# Minibinder substitutions against a cyclic-phosphate processing Receiver domain

The target is the Cyclic-phosphate processing Receiver domain-containing protein from Mycobacteriales.

Target sequence: MAPDVVGNRLKFSGRSAPVPVLSPPMKLFVDDLRDPPDTTWTVVRTSAEALEILRSGVLVTDLSLDHDLGGDDTSRPVVLYLAEYGGWPAIVRVHSANPVGIEWLTGMVERYGPGVSR

Starting binder: MSRRKRKRLYKFMAAKLFGKAELYWELIDFEDRHGEGPTAEQYIEWFKKNGIELTEEDIEFLREVVDR

Co-folded model of the target and the binder:
Amino acid sequence: MAPDVVGNRLKFSGRSAPVPVLSPPMKLFVDDLRDPPDTTWTVVRTSAEALEILRSGVLVTDLSLDHDLGGDDTSRPVVLYLAEYGGWPAIVRVHSANPVGIEWLTGMVERYGPGVSR
Amino acid sequence: MSRRKRKRLYKFMAAKLFGKAELYWELIDFEDRHGEGPTAEQYIEWFKKNGIELTEEDIEFLREVVDR
Repeated sequence: MAPDVVGNRLKFSGRSAPVPVLSPPMKLFVDDLRDPPDTTWTVVRTSAEALEILRSGVLVTDLSLDHDLGGDDTSRPVVLYLAEYGGWPAIVRVHSANPVGIEWLTGMVERYGPGVSR
Repeated sequence: MSRRKRKRLYKFMAAKLFGKAELYWELIDFEDRHGEGPTAEQYIEWFKKNGIELTEEDIEFLREVVDR
């Protein structure tokens, strides 16, 4: 049964809810300012949103990372998660304008992941 | 470059290179090869060399956000 909805929302009793059986592979673009090069990318604007997707079990084939995501947020937690738990997308790009951020992200992806694609 | 100008530049780049993903990634690589970022004229030359049309308004936009 789906979790109870707070308030006056749908109830699920006595029947199976439709379940998304399989999501298509995803290309994930993590950036608070930029738009991706085409509509094949899914955009998230925060590290938390990116992590939610990576933890969900959706197959992510391409990951493109900005470093600075506004305020104190960065994509470092995304890379730390992948370094610890694996499940690296086959293709990882870094598209940051922050040279310190580029160095940090690239170093982690090269050491623990598939290396940075160009 | 300020965050506001960077946002304007990025929207311009996305619009001009929409559907041309390989050129989009090449532009990022071009930017990375220029330590403090390309000048407006370097951007203009890059776009023209790669077959991207620029209006007079586009050229002034680039000069404003990149060089000023």

All structures here are computed, and every statement about binding rests on prediction rather than measurement.

## Contacts along the target's Leu33–Thr39 loop

What Tyr10Ile produces is much weaker predicted binding than the starting design. Tyr10, in the binder's first helix, rests against the target's Leu33 and Arg34. With isoleucine, the complex cannot be modelled reliably. A short, branched side chain may be a poor stand-in for the broad ring, even though it is hydrophobic.

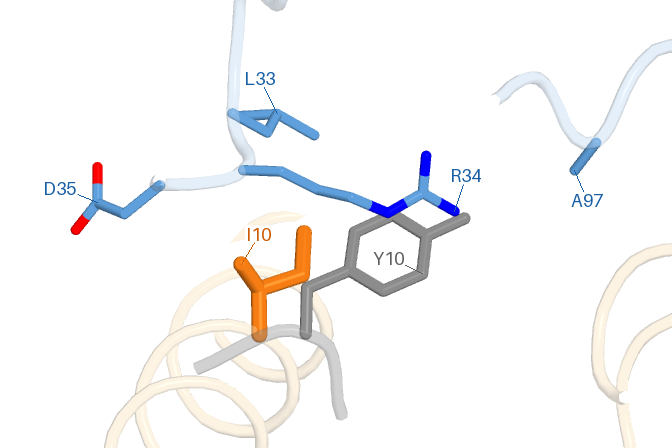
Tyr10Ile near target Leu33, Arg34, Asp35 and Ala97, with the old side chain gray, the new one orange and the target's residues blue. Dashes in these pictures mark polar contacts in a single prediction; the text follows the consensus of the predictions, so the two can differ.

Following Phe18Pro, the binder is predicted to hold the target less tightly. Phe18 sits in the loop between the binder's first two helices and lies against the target's Asp38 and Thr39. The proline variant has no dependable placement. Proline removes the aromatic ring and restricts the backbone, and either could be responsible.

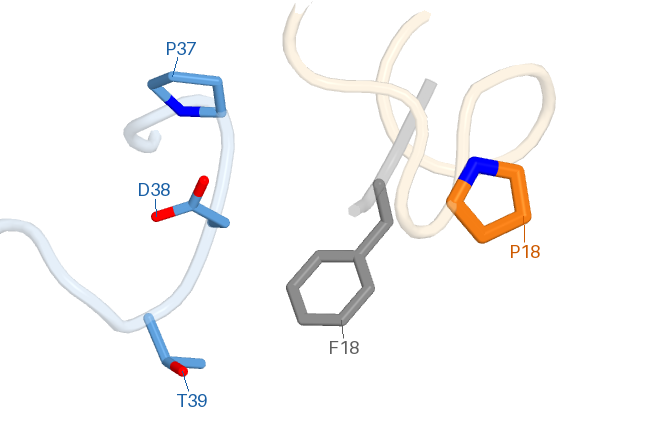
Phe18Pro near target Pro37, Asp38 and Thr39.

Tyr10Glu probably binds far more loosely than the running best, still the starting design. Glutamate could in principle pair with the target's Arg34, but no convincing complex emerges. A negative charge seems unable to replace the ring's packing on Leu33 and Arg34.

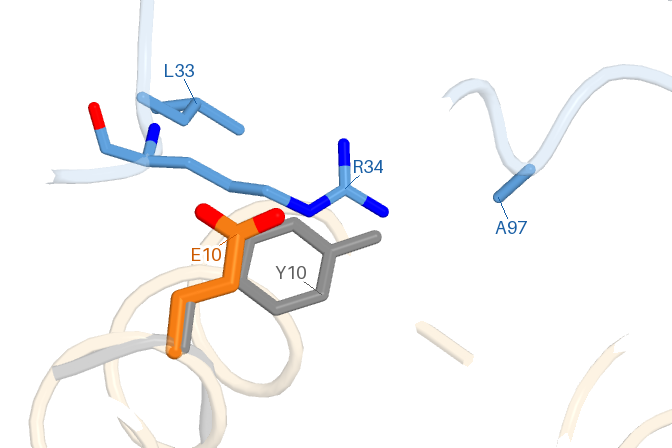
Tyr10Glu, laid onto the earlier design's pose, near target Leu33, Arg34 and Ala97.

With Tyr24Arg, predicted binding deteriorates. Tyr24, in the binder's second helix, hydrogen-bonds to the backbone of the target's Asp35 and leans on Pro37. The arginine variant's position on the target is uncertain. Arginine can donate hydrogen bonds, but its flexible chain may not reproduce a ring and hydroxyl held in fixed geometry.

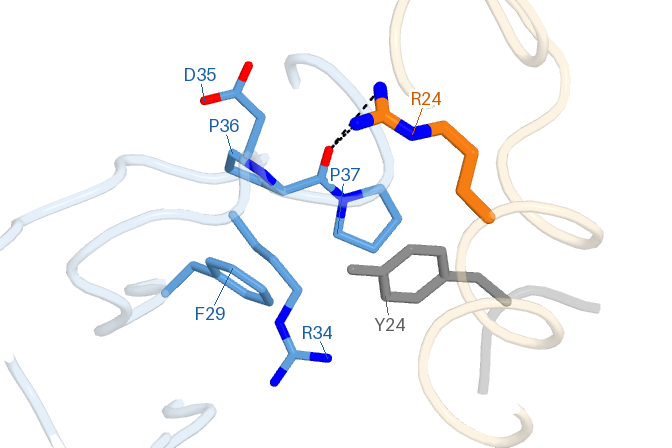
Tyr24Arg near target Phe29, Arg34, Asp35, Pro36 and Pro37.

Tyr10Arg is expected to weaken binding greatly. Again the model finds no trustworthy arrangement once the ring against the target's Leu33 and Arg34 is gone. Since opposite charges both fare badly here, loss of the tyrosine is the likelier common cause.

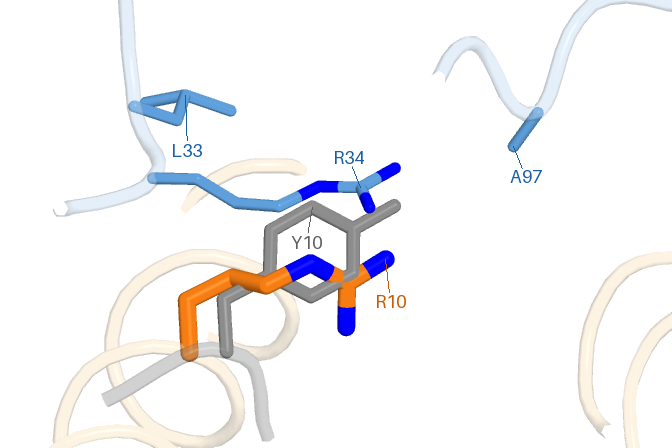
Tyr10Arg near target Leu33, Arg34 and Ala97.

From what the model says, Tyr24Glu likely diminishes binding sharply. It leaves no reliable complex to inspect. Glutamate lacks a ring to lay on the target's Pro37 and, when charged, cannot donate a hydrogen bond as the hydroxyl can. Repulsion from the target's Asp35 might explain why it fares worse than arginine.

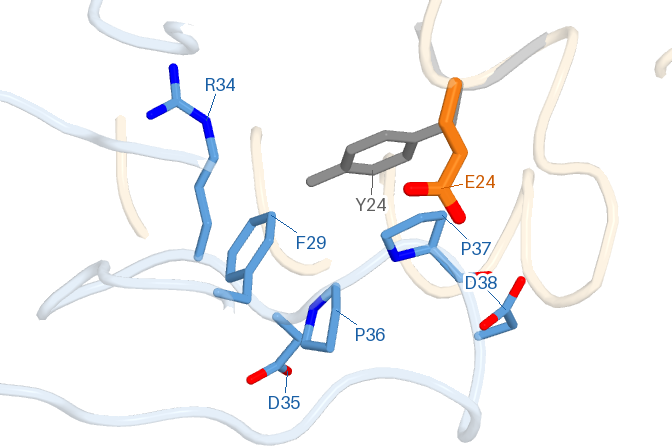
Tyr24Glu, laid onto the earlier design's pose, near target Phe29 and the stretch from Arg34 to Asp38.

## The surfaces around target Leu33, Arg34 and His95

Arg6Leu yields tighter predicted binding. In the first helix, both the old arginine and the new leucine lie against the target's Leu33, so the partner alone does not explain the gain. Leucine plausibly gives that hydrophobic side chain a better match, without a charge beside it. Arg6Leu is carried forward in the running best.

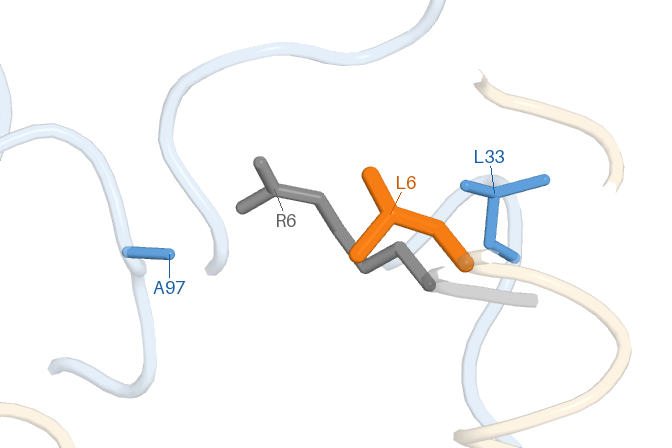
Arg6Leu near target Leu33 and Ala97.

After Asp32Met, the binder should grip the target more tightly, by the prediction. The binder's Asp32, in the second helix, only grazes the target's Ser96 and Ile102. Methionine settles against Val94, His95 and Ile102. A longer, flexible, nonpolar side chain appears to suit this largely hydrophobic patch better than a short acid. The running best becomes Arg6Leu+Asp32Met.

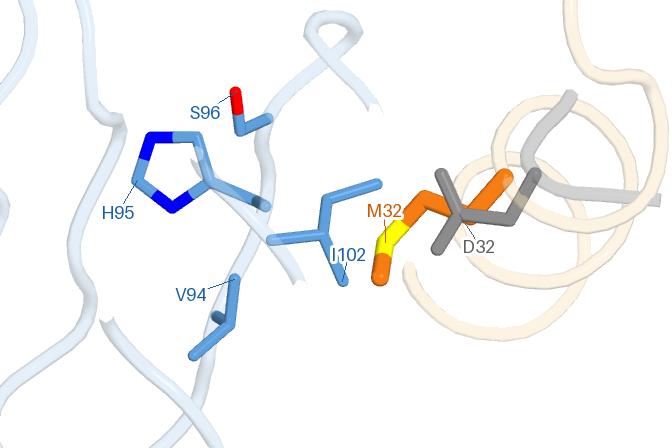
Binder Asp32Met near target Val94, His95, Ser96 and Ile102.

Tyr10Arg, tried on this new background, is probably far looser than the running best. Here Tyr10 hydrogen-bonds to the target's Arg34 as well as packing on it and on Leu33. Arginine still touches Arg34, but gives up the hydrogen bond and the Leu33 contact and brings two positive charges together. Repulsion likely adds to the cost of losing the ring.

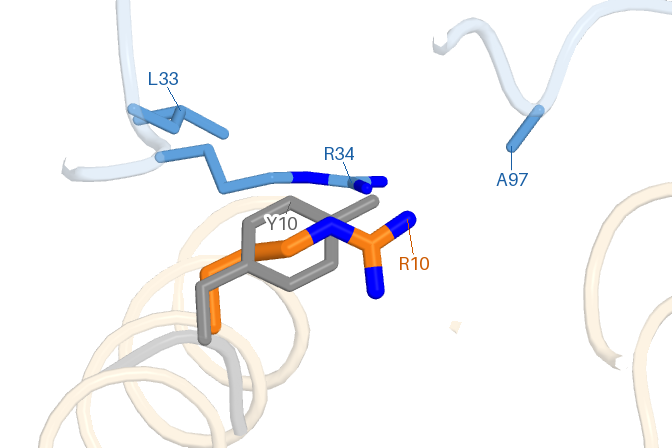
Tyr10Arg near target Leu33, Arg34 and Ala97.

For Glu31Tyr, computed binding falls relative to the running best. Glu31, in the second helix, forms a salt bridge with the target's Arg34, whereas tyrosine rests against Ala97. A new salt bridge appears between the binder's Asp29 and the target's Arg118, but the new contacts apparently do not repay the loss of the Arg34 pairing.

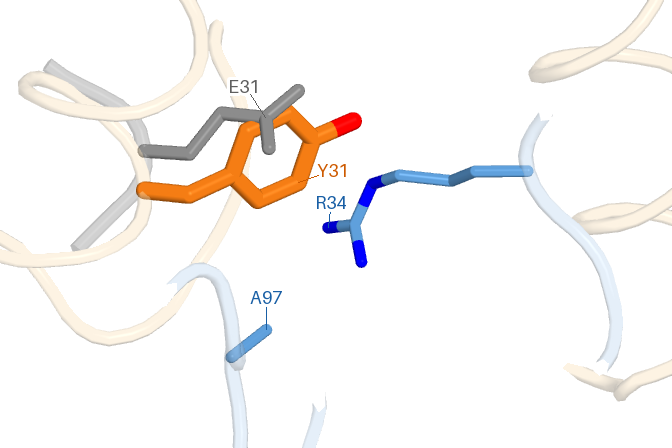
Glu31Tyr near target Arg34 and Ala97.

Tyr24Leu is expected to weaken binding substantially. Leucine keeps contact with the target's Pro37, but loses the hydrogen bond to the Asp35 backbone and the packing on Pro36 that tyrosine makes in the running best. Elsewhere, the binder's Tyr10 loses its hydrogen bond to Arg34, and Phe18 comes away from Asp38 and Thr39. This suggests that Tyr24 helps seat the whole target loop against the binder.

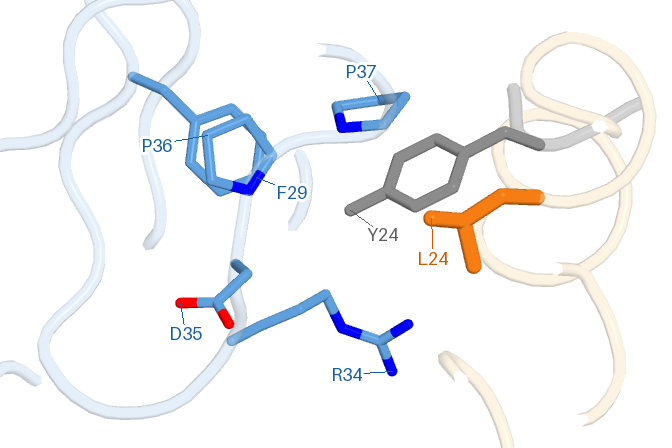
Tyr24Leu near target Phe29, Arg34, Asp35, Pro36 and Pro37.

According to the model, Tyr10Val likely reduces binding by a wide margin. Valine still touches the target's Leu33 and Arg34, but cannot hydrogen-bond to Arg34. The bridge from binder Asp29 to target Arg118 appears again without rescuing the design. Taken together, the substitutions here suggest a need for tyrosine's combination of broad ring and polar tip.

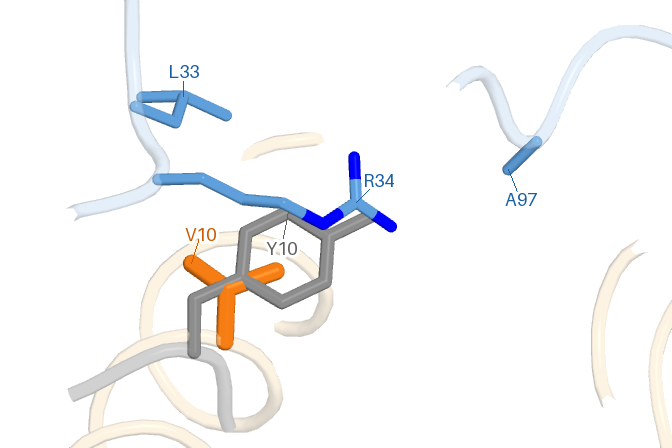
Tyr10Val near target Leu33, Arg34 and Ala97.

What Arg3Lys produces is essentially unaltered predicted binding. Arg3, early in the first helix, forms a salt bridge with the target's Asp32 and lies along Leu33. Lysine keeps only the Leu33 contact. That particular bridge seems dispensable, at least while a positive charge remains. The running best keeps Arg3.

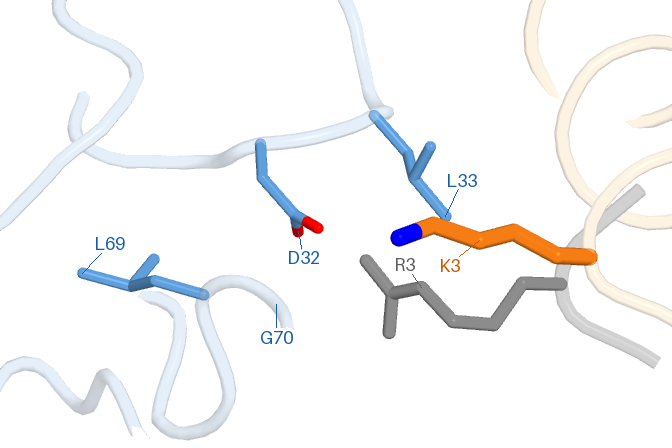
Arg3Lys near target Asp32, Leu33, Leu69 and Gly70.

Following Ile28Gly, the binder is predicted to bind less tightly. Ile28, in the second helix, packs against the target's Arg34 and His95, while glycine makes no lasting contact. The binder's Glu31 also loses its bridge to Arg34, and Met32 leaves His95. Isoleucine probably supports these neighboring contacts, and glycine may also loosen the helix.

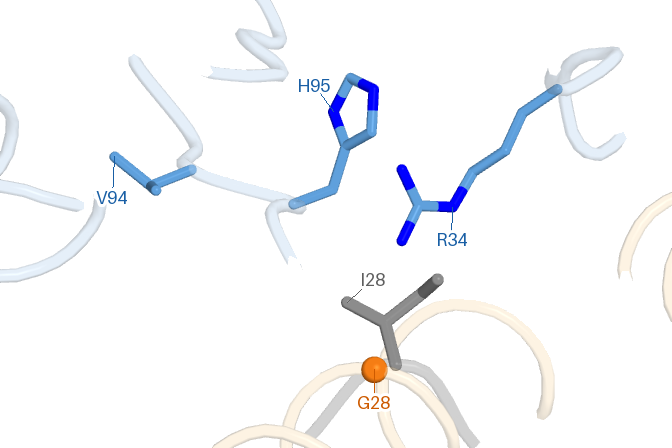
Ile28Gly near target Arg34, Val94 and His95.

Lys7Gln is probably indistinguishable from the running best in predicted binding. Lys7, in the first helix, rests on the target's Leu33, which glutamine merely brushes. Neither the charge nor this packing appears to contribute much. The substitution is not kept.

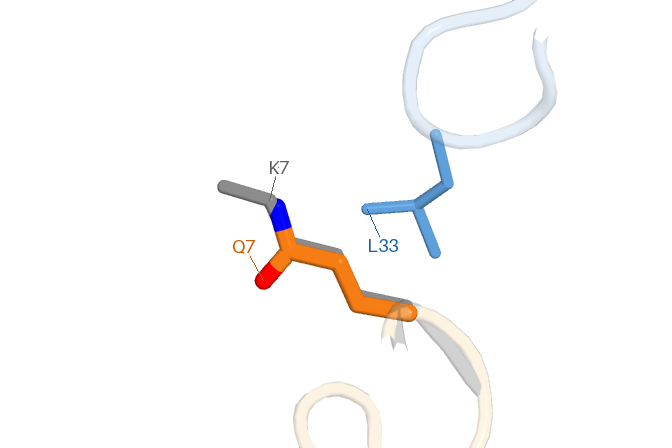
Lys7Gln near target Leu33.

## Around target Pro99 and Ile102

With Gly35Met, modelled binding stays about the same. Gly35, in the loop after the binder's second helix, has only glancing contact with the target's Ala97 and Pro99. Methionine packs against Pro99, and the bridge between binder Asp29 and target Arg118 forms. Why these additions bring no benefit is not clear from the contacts. Gly35 stays.

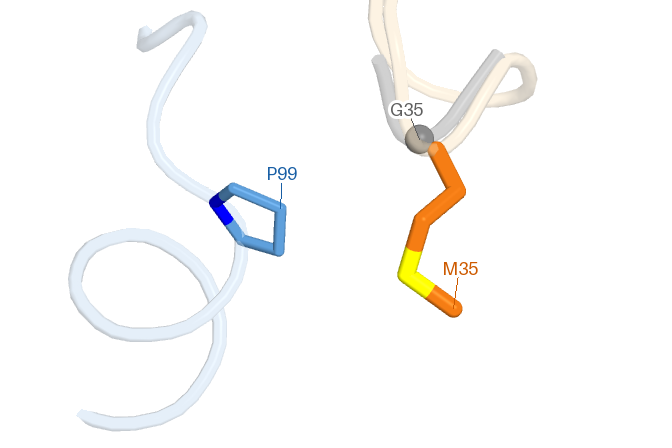
Gly35Met near target Pro99.

Met32Phe is expected to weaken binding. Phenylalanine retains the contact with the target's Ile102 but loses methionine's contacts with Val94 and His95. Hydrophobicity alone thus seems insufficient: a flexible chain can apparently follow this surface where a rigid ring cannot.

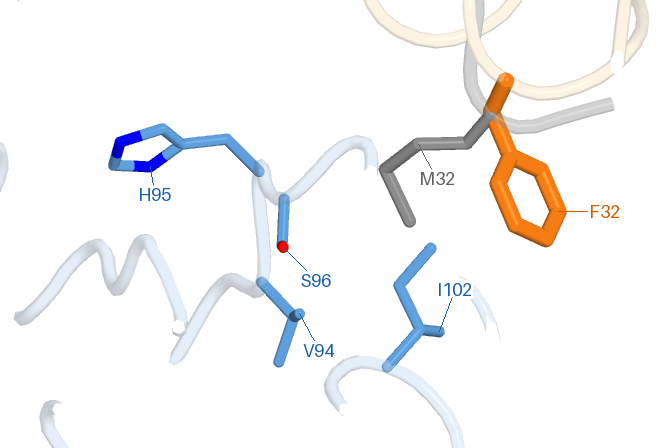
Met32Phe near target Val94, His95, Ser96 and Ile102.

## Around target Phe29, Pro37 and Trp41

From what the model says, Trp25Gln likely diminishes binding severely. Trp25, in the second helix, packs against the target's Phe29, Pro37, Trp41 and Arg93. With glutamine, the binder can no longer be placed with confidence. A smaller, polar side chain presumably cannot cover this largely aromatic and nonpolar surface as the indole does.

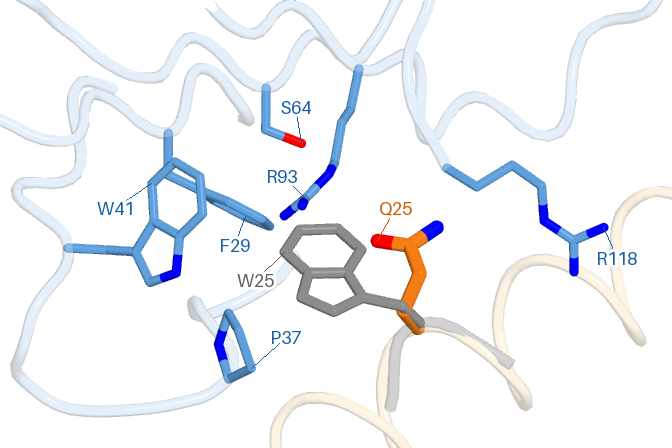
Trp25Gln near target Phe29, Pro37, Trp41, Ser64, Arg93 and Arg118.

Ala21Trp results in weaker predicted binding. Ala21, in the second helix, touches the target's Pro37. Tryptophan spreads over Phe29, Pro36, Pro37, Asp38 and Trp41 and hydrogen-bonds to Asp38. Elsewhere, the binder's Ala14 gains contact with Asp35, Phe18 with Pro37, and Trp25 with Val94. However, the binder's Tyr24 loses Pro36, and Trp25 loses Phe29 and Pro37. The new bulk seems to displace better-fitting neighbors, so added contact does not translate into a gain.

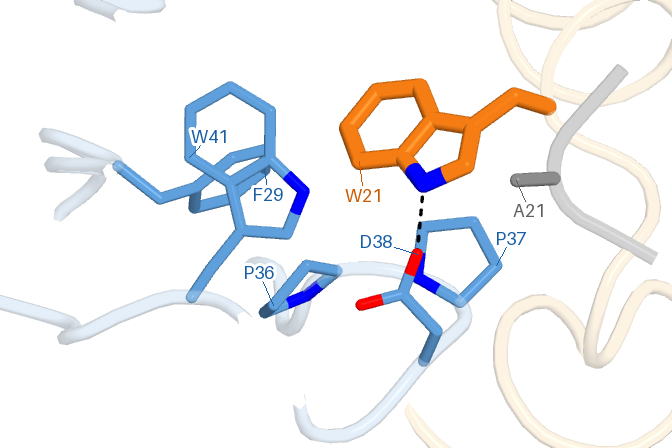
Ala21Trp near target Phe29, Pro36, Pro37, Asp38 and Trp41.

## The resulting design

The best design overall is Arg6Leu+Asp32Met. It is predicted to bind far better than the starting binder, and its interface is modelled with confidence.

Final sequence: MSRRKLKRLYKFMAAKLFGKAELYWELIDFEMRHGEGPTAEQYIEWFKKNGIELTEEDIEFLREVVDR

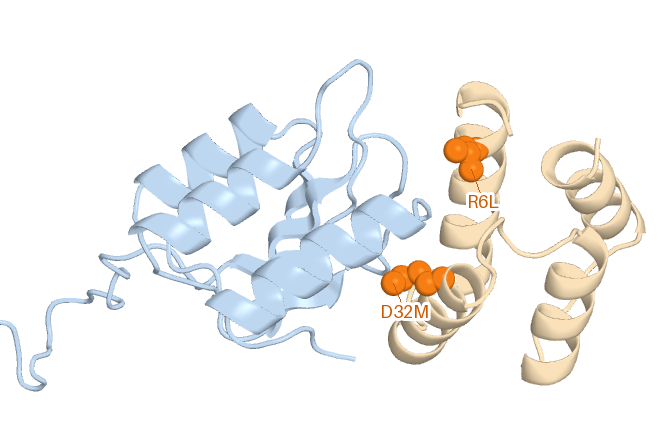
The whole final complex, with the target pale blue, the binder pale orange and the side chains that differ from the start as orange spheres.

## What this target wants from a binder

The predictions favor a binder that holds the target's Asp32–Thr39 loop with well-placed aromatic side chains. Binder positions 10, 24 and 25 appear to carry most of the interface. Position 10 calls for tyrosine, covering the target's Leu33 and Arg34 and hydrogen-bonding to the latter. Position 24 also calls for tyrosine, bonded to the Asp35 backbone and lying on Pro36 and Pro37. Position 25 calls for tryptophan against Phe29, Pro37, Trp41 and Arg93.

Around these, the predictions favor leucine at binder position 6 against target Leu33, and flexible, nonpolar methionine at 32 against Val94, His95 and Ile102. They also favor keeping the binder's Ile28 against Arg34 and His95, Glu31 paired with Arg34, and Phe18 against Asp38 and Thr39. Position 21 does better small, beside target Pro37 and next to Gly19, which makes a backbone hydrogen bond to that proline. Binder positions 3, 7 and 35 tolerate the single substitution tried at each.

The changes to avoid, on these predictions, are charged or aliphatic replacements for either tyrosine, glutamine in place of Trp25, proline at 18, glycine at 28, and aromatic bulk at 21, 31 or 32. New contacts seem to be worth little when they cost the binder ones that already fit.